# Reading a minibinder's interface with a YjbF family lipoprotein

The target is a YjbF family lipoprotein from Pseudomonadaceae: MNAYRLLALGVLACALSACNPLMQASLSTLGASFSSPAPLELTRAQVNSLPYYQIEITTQYGSAVMALVRTQGDLQYWQASSRQLLLLQDGVVVRTLGFPDDLLGTRLVPGSPFVTGLQHVGEDQASQRWIDLGPGYLLDVPLTGNLRRAGIETVHILDQDHRLLRIDERLSAPVKGMAATNSYWVDPNDGFILQSRQQVTPSLNVTITQLRPLRSLP

The starting design is a 67-residue minibinder with two helices: HHHHGEPMTPEEFLEFFEQFEKLREAVIRYLREELGMSEADEADLRELFAQVNEQLYHQYLAALQAQ

Predicted structure:
């Protein structure tokens, strides 16, 4: 261990000890971390080796695995190691933290197609929500959509192919950059969204893939 | 808002990690600028910090499951 590692660990140990008993337990782990195993890999075996529900998120900043860290009714909190938090409600991204241009909040209309099930969407079904955008603090921005079936596609997730129904949501908003098309790949039997691509803010487009899903039984 | 004996909320954990990242970057800047740390030593230290981050994250996830 060189002098720089020792100095840095000393400073971190002091900071961790001052902040929190959970973080104090982590100090004993720092010594063991020098020989820690490789990071999480995107194979079925590695995903299943961890006792967490997991999604993969892909953005222009790269890809990360997120773990489910909290639920509040239908609201799910997904957190990556250290940097990002993403909130899903009924499969829709409703808030982000830790991105340069965060989505501050979303209000979905009650009884939306996301609640009743996207597998039931026909032609030209409306969606509605209001969003709050971090850049410029644009509040109560109306985001309307036109949902339609786009057909059955094969989606490859880890080691398995899935025959999923794609539902497209053509968005309209009075904000440049939000006029995009979201896509949701759902199990046609129960409407569970195994993959989606969503325009979250004008600069943030996210692909979300279920790796080890939290899934209710029909 | 932090309760005795309970894990941090996701928001508290995110804030903690942001402050921790600022501290780590300040340490790297000091070592580079004031103590002459080489680019190779900086890369090594950043790898150590990534390993620390991953361990803290997994400990946080484990604490959530013990709740």
């Amino acid at each position: 261990m060189n002098a720089y590692r020792l100095l840095a660990l000393g400073v971190l140990a002091c900071a961790l000890s001052a902040c929190n008993p959970l973080m104090q337990a982590s100090l004993s782990t720092l010594g063991a971390s020098f020989s820690s195993p490789a990071p999480l890999e995107l194979t079925r075996a590695q995903v299943n080796s961890l006792p967490y529900y997991q999604i993969e998120i892909t953005t222009q900043y790269g890809s990360a695995v997120m773990a489910l860290v909290r639920t509040q009714g239908d609201l799910q909190y997904w957190q990556a190691s250290s940097r990002q938090l993403l909130l899903l409600q009924d499969g829709v991204v409703v808030r982000t933290l830790g991105f340069p241009d965060d989505l501050l909040g979303t209000r979905l209309v009650p009884g939306s197609p996301f609640v009743t099930g996207l597998q039931h969407v026909g032609e030209d079904q409306a969606s509605q929500r209001w969003i709050d955008l971090g850049p410029g603090y644009l509040l109560d921005v109306p985001l309307t959509g036109n949902l339609r079936r786009a057909g059955i596609e094969t989606v490859h997730i880890l080691d398995q192919d899935h025959r999923l129904l794609r539902i497209d949501e053509r968005l309209s908003a009075p904000v440049k950059g939000m006029a995009a098309t979201n896509s949701y790949w759902v199990d046609p039997n129960d409407g569970f969204i195994l993959q989606s691509r969503q325009q979250v803010t004008p600069s943030l487009n996210v692909t979300i893939t279920q790796l080890r899903p939290l899934r209710s039984l029909p | 808002h932090h309760h005795h004996g309970e894990p941090m909320t996701p928001e508290e954990f995110l804030e903690f990690f942001e402050q921790f990242e600022k501290l780590r970057e300040a340490v790297i800047r000091y070592l580079r600028e004031e103590l002459g740390m080489s680019e190779a030593d900086e890369a090594d230290l950043r790898e150590l910090f990534a390993q620390v981050n991953e361990q803290l994250y997994h400990q946080y996830l484990a604490a959530l499951q013990a709740q």

The site has two parts. Near the target's N-terminus, helices present a largely hydrophobic surface that includes Tyr4, Leu7, Ala8, Leu12 and Leu16. Further along the chain, strands and loops mix residues such as Tyr52, Ala67, Val69 and Leu85 with polar Gln79 and Ser81 and positively charged Arg70 and Arg83.

Every structure and binding outcome here comes from prediction, not measurement. Each mutant is compared with the parent sequence, meaning the best design up to that point.

## D41E

Would the D41E mutant bind the target less well than the parent sequence? No, it is predicted to bind better. On the binder's second helix, Asp41 hydrogen-bonds to target Asn2 and rests against Tyr4. Glu41 keeps only the Tyr4 contact. Its extra methylene may sit more comfortably against the ring, though the contacts alone do not explain the gain. D41E is carried forward.

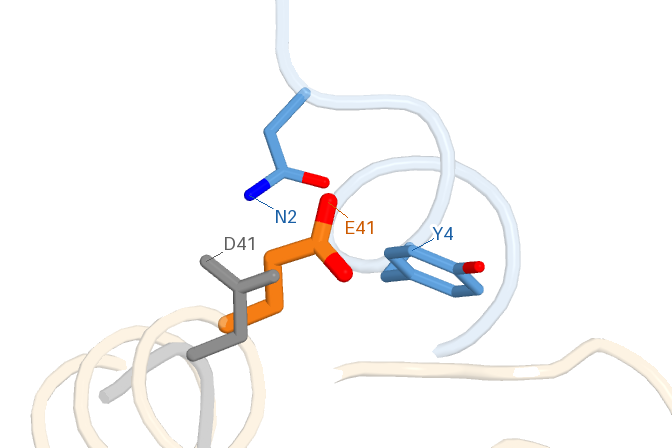
D41E beside target Asn2 and Tyr4, with the old side chain in gray, the new one in orange and target residues in blue. Here and below, any dashes link polar atoms that lie close in one sampled model; the text counts only contacts that most of the models share.

## Q65A

How does Q65A affect the thermodynamic favorability of binding? It is computed to go down. Near the end of the binder's second helix, Gln65 hydrogen-bonds to the backbone of target Pro51. Alanine only grazes target Tyr52, and its methyl group cannot make that bond, which probably accounts for the loss. Gln65 stays.

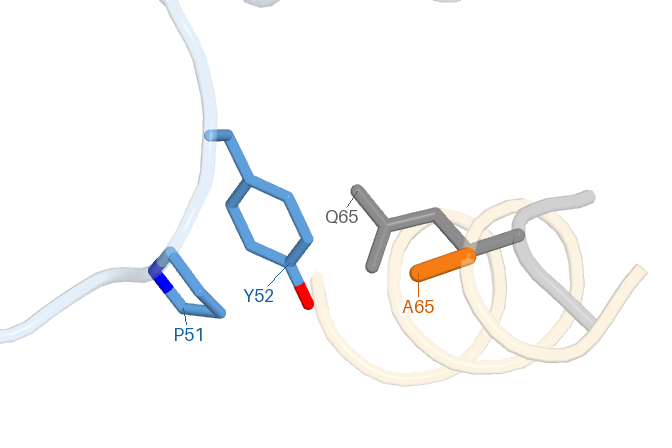
Q65A with target Pro51 and Tyr52.

## E54Y

Does E54Y undermine what the parent sequence already does well? Yes, predicted binding suffers. Glu54, on the binder's second helix, hydrogen-bonds to target Ser81, whereas tyrosine lies against target Ala38. The bond from binder Gln65 to the target's Pro51 backbone also disappears. The new packing seems a poor trade for these polar links, and the mutation is dropped.

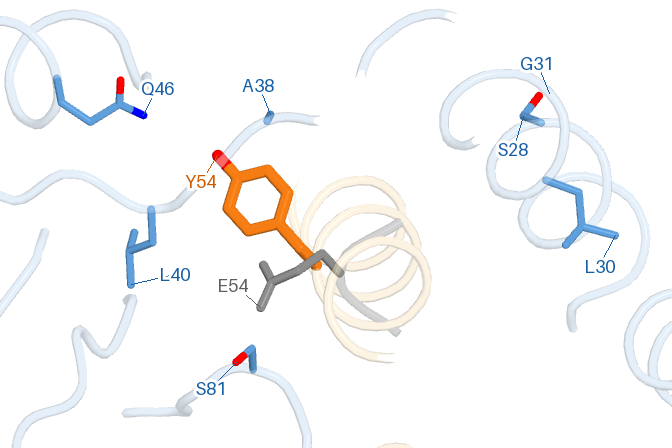
E54Y among target residues including Leu30, Ala38 and Ser81.

## L61F

How, does L61F change binding? It severely erodes predicted binding. Leu61, on the binder's second helix, nestles against target Tyr52 and Ala67. With phenylalanine there, the binder cannot be placed reliably on the target, so there are no new contacts to interpret. A rigid ring may simply be too large for the space. Leu61 is retained.

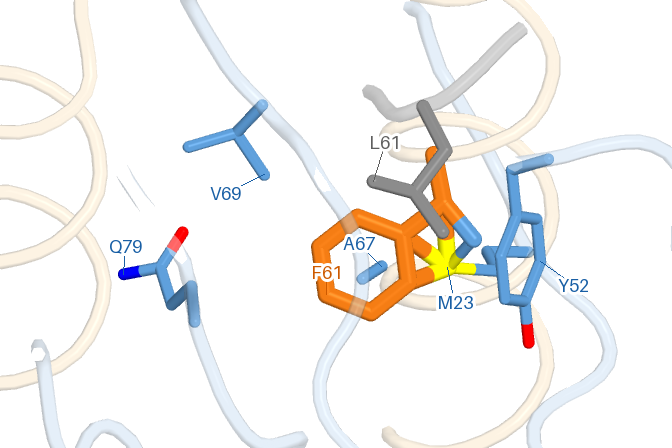
L61F with target residues including Tyr52, Ala67 and Val69.

## Q55A

Does the binder hold the target better with Q55A? No, it is expected to bind worse. Gln55, on the binder's second helix, has no consistent target partner in this parent sequence. Alanine just brushes target Ser33, while binder Met8 gains contact with target Leu22. These changes do not explain the decline. The mutant is set aside.

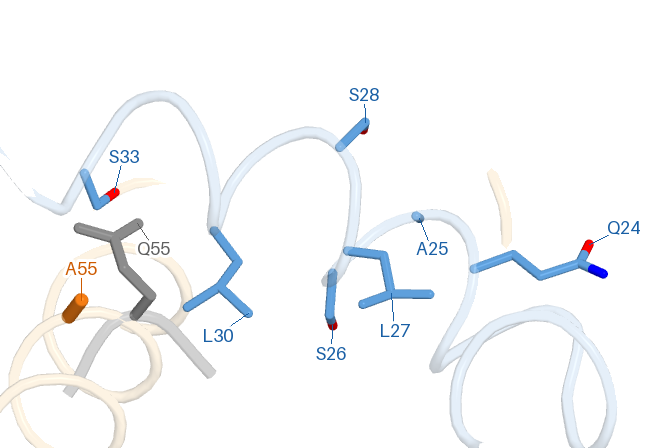
Q55A near target residues including Ser26, Leu30 and Ser33.

## P10Y

True or false: relative to the parent sequence, P10Y would favor binding? False; it is predicted to disfavor binding strongly. Pro10, early in the binder's first helix, sits against target Val69, Arg70 and Leu85, and its backbone hydrogen-bonds to Gln79. The mutant yields no trustworthy bound arrangement, suggesting that this spot cannot accommodate a long aromatic side chain. Pro10 remains.

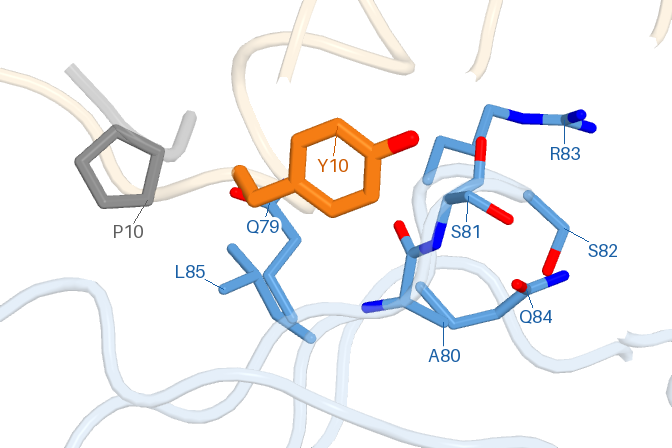
P10Y laid onto the parent sequence's pose, with target residues Gln79 through Leu85.

## L45V

Would the L45V mutant bind less well than the parent sequence? No, its modelled binding is better. On the binder's second helix, Leu45 touches target Ala8, while valine meets Tyr4 instead. The shorter side chain is still hydrophobic and may let the binder and target helices settle together more easily. L45V joins D41E in the parent sequence.

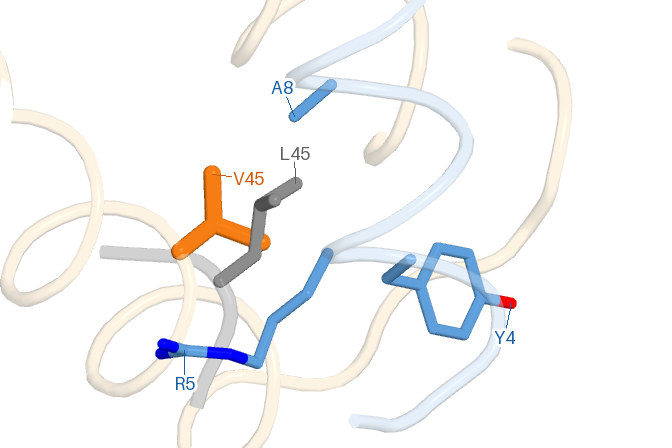
L45V with target Tyr4, Arg5 and Ala8.

## Q65A on the D41E+L45V background

What happens to the favorability of binding when Q65A is made in this parent sequence? The prediction is that it goes down. Binder Gln65 here both bonds to the backbone of target Pro51 and leans on Tyr52, while alanine keeps no lasting contact. A loss on both backgrounds suggests that glutamine's reach and amide group are useful near this target loop. Gln65 is kept.

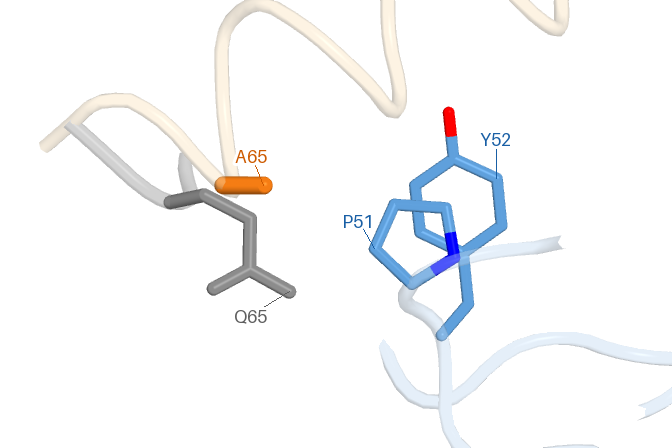
Q65A on the D41E+L45V background, beside target Pro51 and Tyr52.

## F17Q

Does F17Q undermine the parent sequence's hold on the target? No, it is predicted to build on it. Phe17, on the binder's first helix, lies against target Arg83. Glutamine preserves that contact and adds a hydrogen bond to the backbone of target Ser81, so an amide appears to suit this polar patch better than a nonpolar ring.

Other contacts shift too and may contribute. Binder Leu14 gains target Leu85, and binder Leu48 gains Ala8 and Leu12. Binder Phe20, Leu23 and Asp44 lose their packing against target Leu16, Leu12 and Arg5, respectively. F17Q is carried forward with D41E+L45V.

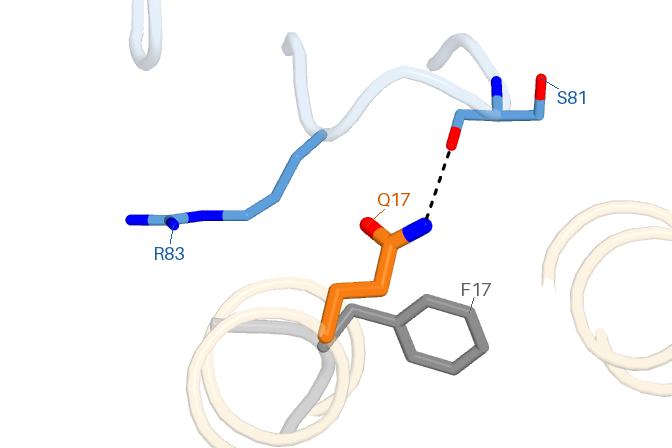
F17Q with target Ser81 and Arg83.

## Y57W

Briefly, what does Y57W do to binding? It weakens computed binding. Tyr57, on the binder's second helix, covers target Gln79, Ala80 and Ser81 and hydrogen-bonds to the Gln79 backbone. Tryptophan keeps the packing and extends it to target Ala67, but loses the bond. A well-placed hydroxyl is apparently worth more here than a larger ring, and Tyr57 stays.

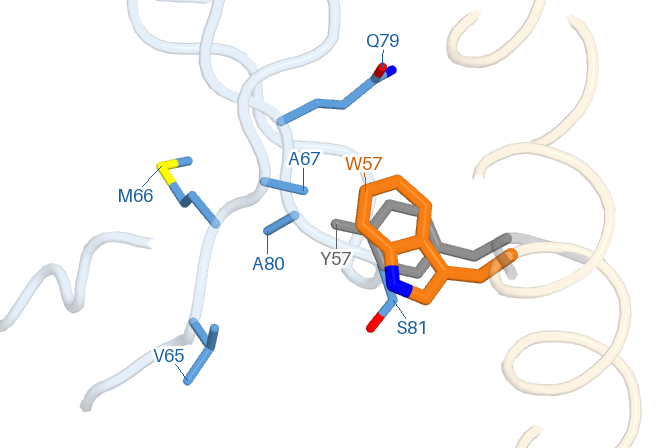
Y57W with target residues including Ala67, Gln79, Ala80 and Ser81.

## F20W

Does the binder bind better with F20W? No, the prediction is about the same. At this position on the binder's first helix, either ring rests on target Leu12. Elsewhere, binder Gln17 gains a hydrogen bond to the target's Ser82 backbone, and binder Phe16 loses touch with target Leu16. These shifts may offset each other. Phe20 is retained.

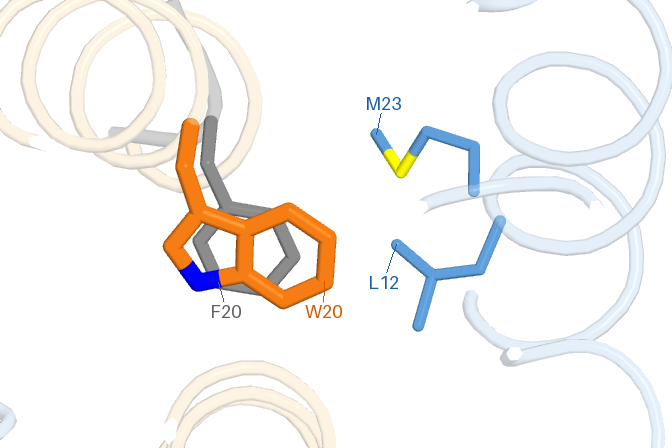
F20W with target Leu12 and Met23.

## L64V

True or false: L64V would favor binding over the parent sequence? False; modelled binding is essentially unaffected. Late in the binder's second helix, leucine and valine both reach target Val69, and the mutant adds a contact between binder Pro10 and target Tyr77. Either aliphatic side chain seems sufficient, and the parent sequence keeps Leu64.

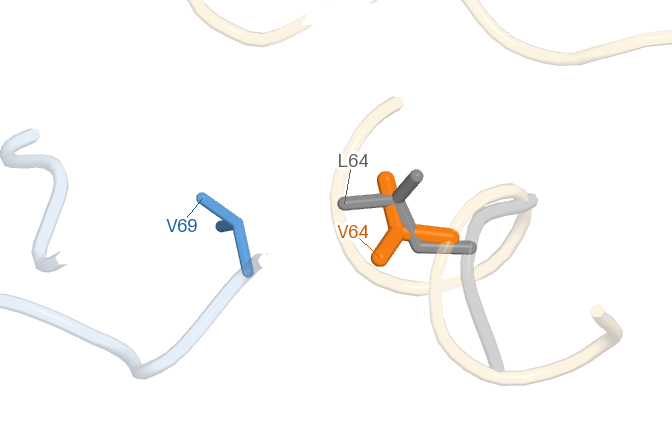
L64V beside target Val69.

## L48F

Would the L48F mutant bind less well than the parent sequence? No, it is expected to bind about as well. Leu48, on the binder's second helix, contacts target Arg5, Ala8, Leu9 and Leu12. Phenylalanine adds target Phe34, and binder Asp44 regains its packing against Arg5.

However, binder Gln51 and Gln59 lose hydrogen bonds to target Arg5 and Ser26, respectively, and binder Gln55 parts from target Thr29. The gains and losses plausibly cancel. L48F is not adopted.

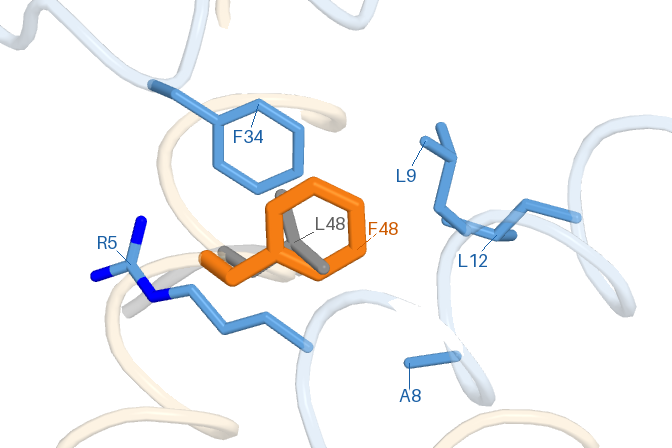
L48F with target Arg5, Ala8, Leu9, Leu12 and Phe34.

## E18W

How is the thermodynamic favorability of binding affected by E18W? It is computed to be much the same. Glu18, on the binder's first helix, lies against target Arg83 without forming a salt bridge, and tryptophan does likewise, which may be why the charge is dispensable. Binder Pro10 gains target Tyr77, while binder Leu14 and Gln55 lose target Leu85 and Thr29, respectively. Glu18 remains.

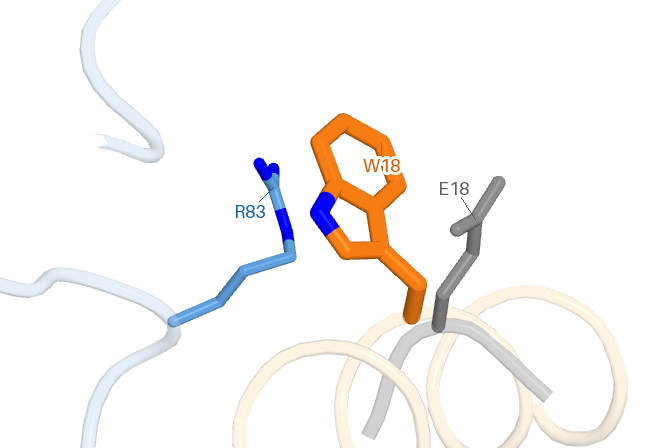
E18W beside target Arg83.

## P10L

Does P10L undermine what the parent sequence does well? No, it keeps pace in predicted binding. Like binder Pro10, leucine contacts target Val69, Arg70 and Leu85. It gives up the backbone hydrogen bond to target Gln79 but packs against that residue and Tyr77. Binder Leu14 and Tyr60 lose contact with target Leu97 and Val69, respectively.

Proline is thus replaceable, and the trouble with tyrosine more likely lies in its size or shape. With no clear gain, Pro10 stays.

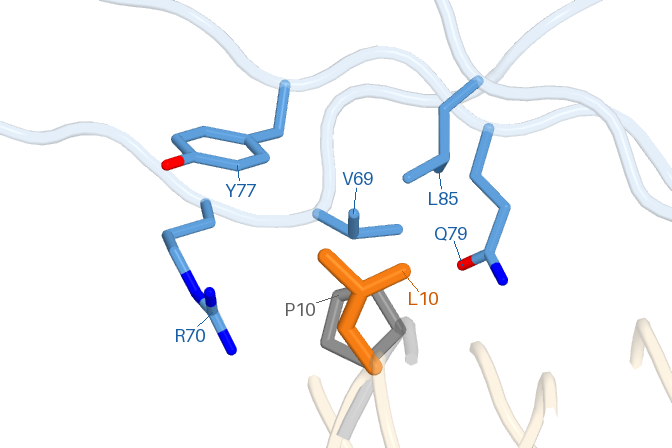
P10L with target Val69, Arg70, Tyr77, Gln79 and Leu85.

## E11S

In short, how does E11S change binding? It sharply erodes predicted binding. Glu11, on the binder's first helix, forms a salt bridge with target Arg70. Serine is short and uncharged and finds no stable partner on the target. The size of the drop suggests that this charge pair anchors the helix. Glu11 is kept.

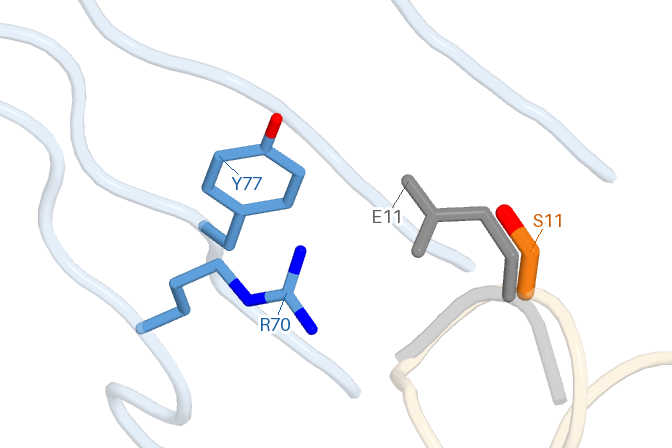
E11S with target Arg70 and Tyr77.

## L31F

Does the binder bind the target better with L31F? No, it is modelled to bind about the same. Leu31, on the binder's first helix, touches target Tyr4 and Leu7, and phenylalanine also reaches Ala8. Binder Leu35 and Glu41 gain packing against target Tyr4 and Asn2, respectively. Meanwhile, binder Val27 loses target Ala8 and Val11, and binder Gln55 loses target Thr29. The ring appears to redistribute packing without improving it, so Leu31 stays.

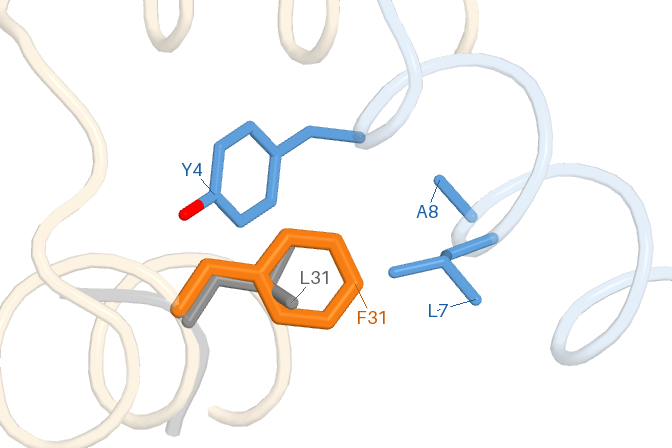
L31F with target Tyr4, Leu7 and Ala8.

## D41E+L45V+F17Q and what the target wants

The best design overall is D41E+L45V+F17Q, which is predicted to bind far better than the starting design.

Its sequence is: HHHHGEPMTPEEFLEFQEQFEKLREAVIRYLREELGMSEAEEADVRELFAQVNEQLYHQYLAALQAQ

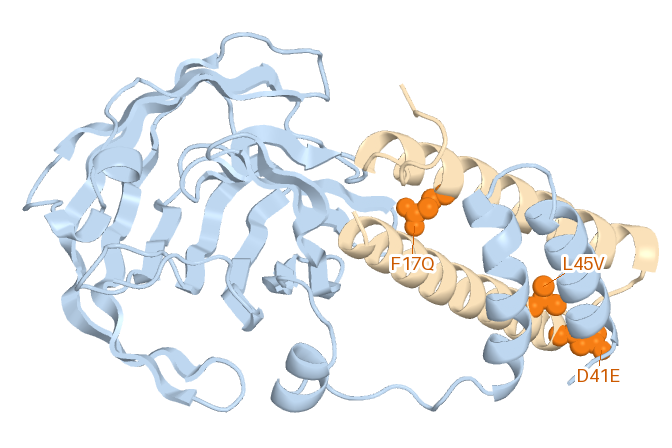
The whole final complex, with the target in pale blue, the binder in pale orange and the side chains of D41E+L45V+F17Q as orange spheres.

Along the target's N-terminal helices, the predictions favor a hydrophobic binder face built from Phe16, Phe20, Val27, Leu31, Leu48 and Phe49, with Glu41 and a compact Val45 against target Tyr4. Larger aromatic side chains at binder positions 20, 31 and 48 are tolerated but bring no clear benefit.

At the target's strands and loops, they favor well-matched polar partners: binder Glu11 for target Arg70, binder Gln17 and Glu54 for target Ser81, and binder Tyr57 for the target's Gln79 backbone. Glutamine is also preferred to alanine at binder positions 55 and 65, although its contacts vary between models. For packing in this region, the binder can use proline or leucine at position 10, leucine at 61, leucine or valine at 64, and glutamate or tryptophan at 18.

Above all, the predictions argue against tyrosine at binder position 10, phenylalanine at 61 and giving up the salt bridge at 11. They also disfavor trading the hydrogen bonds at 54 and 57 for extra aromatic bulk.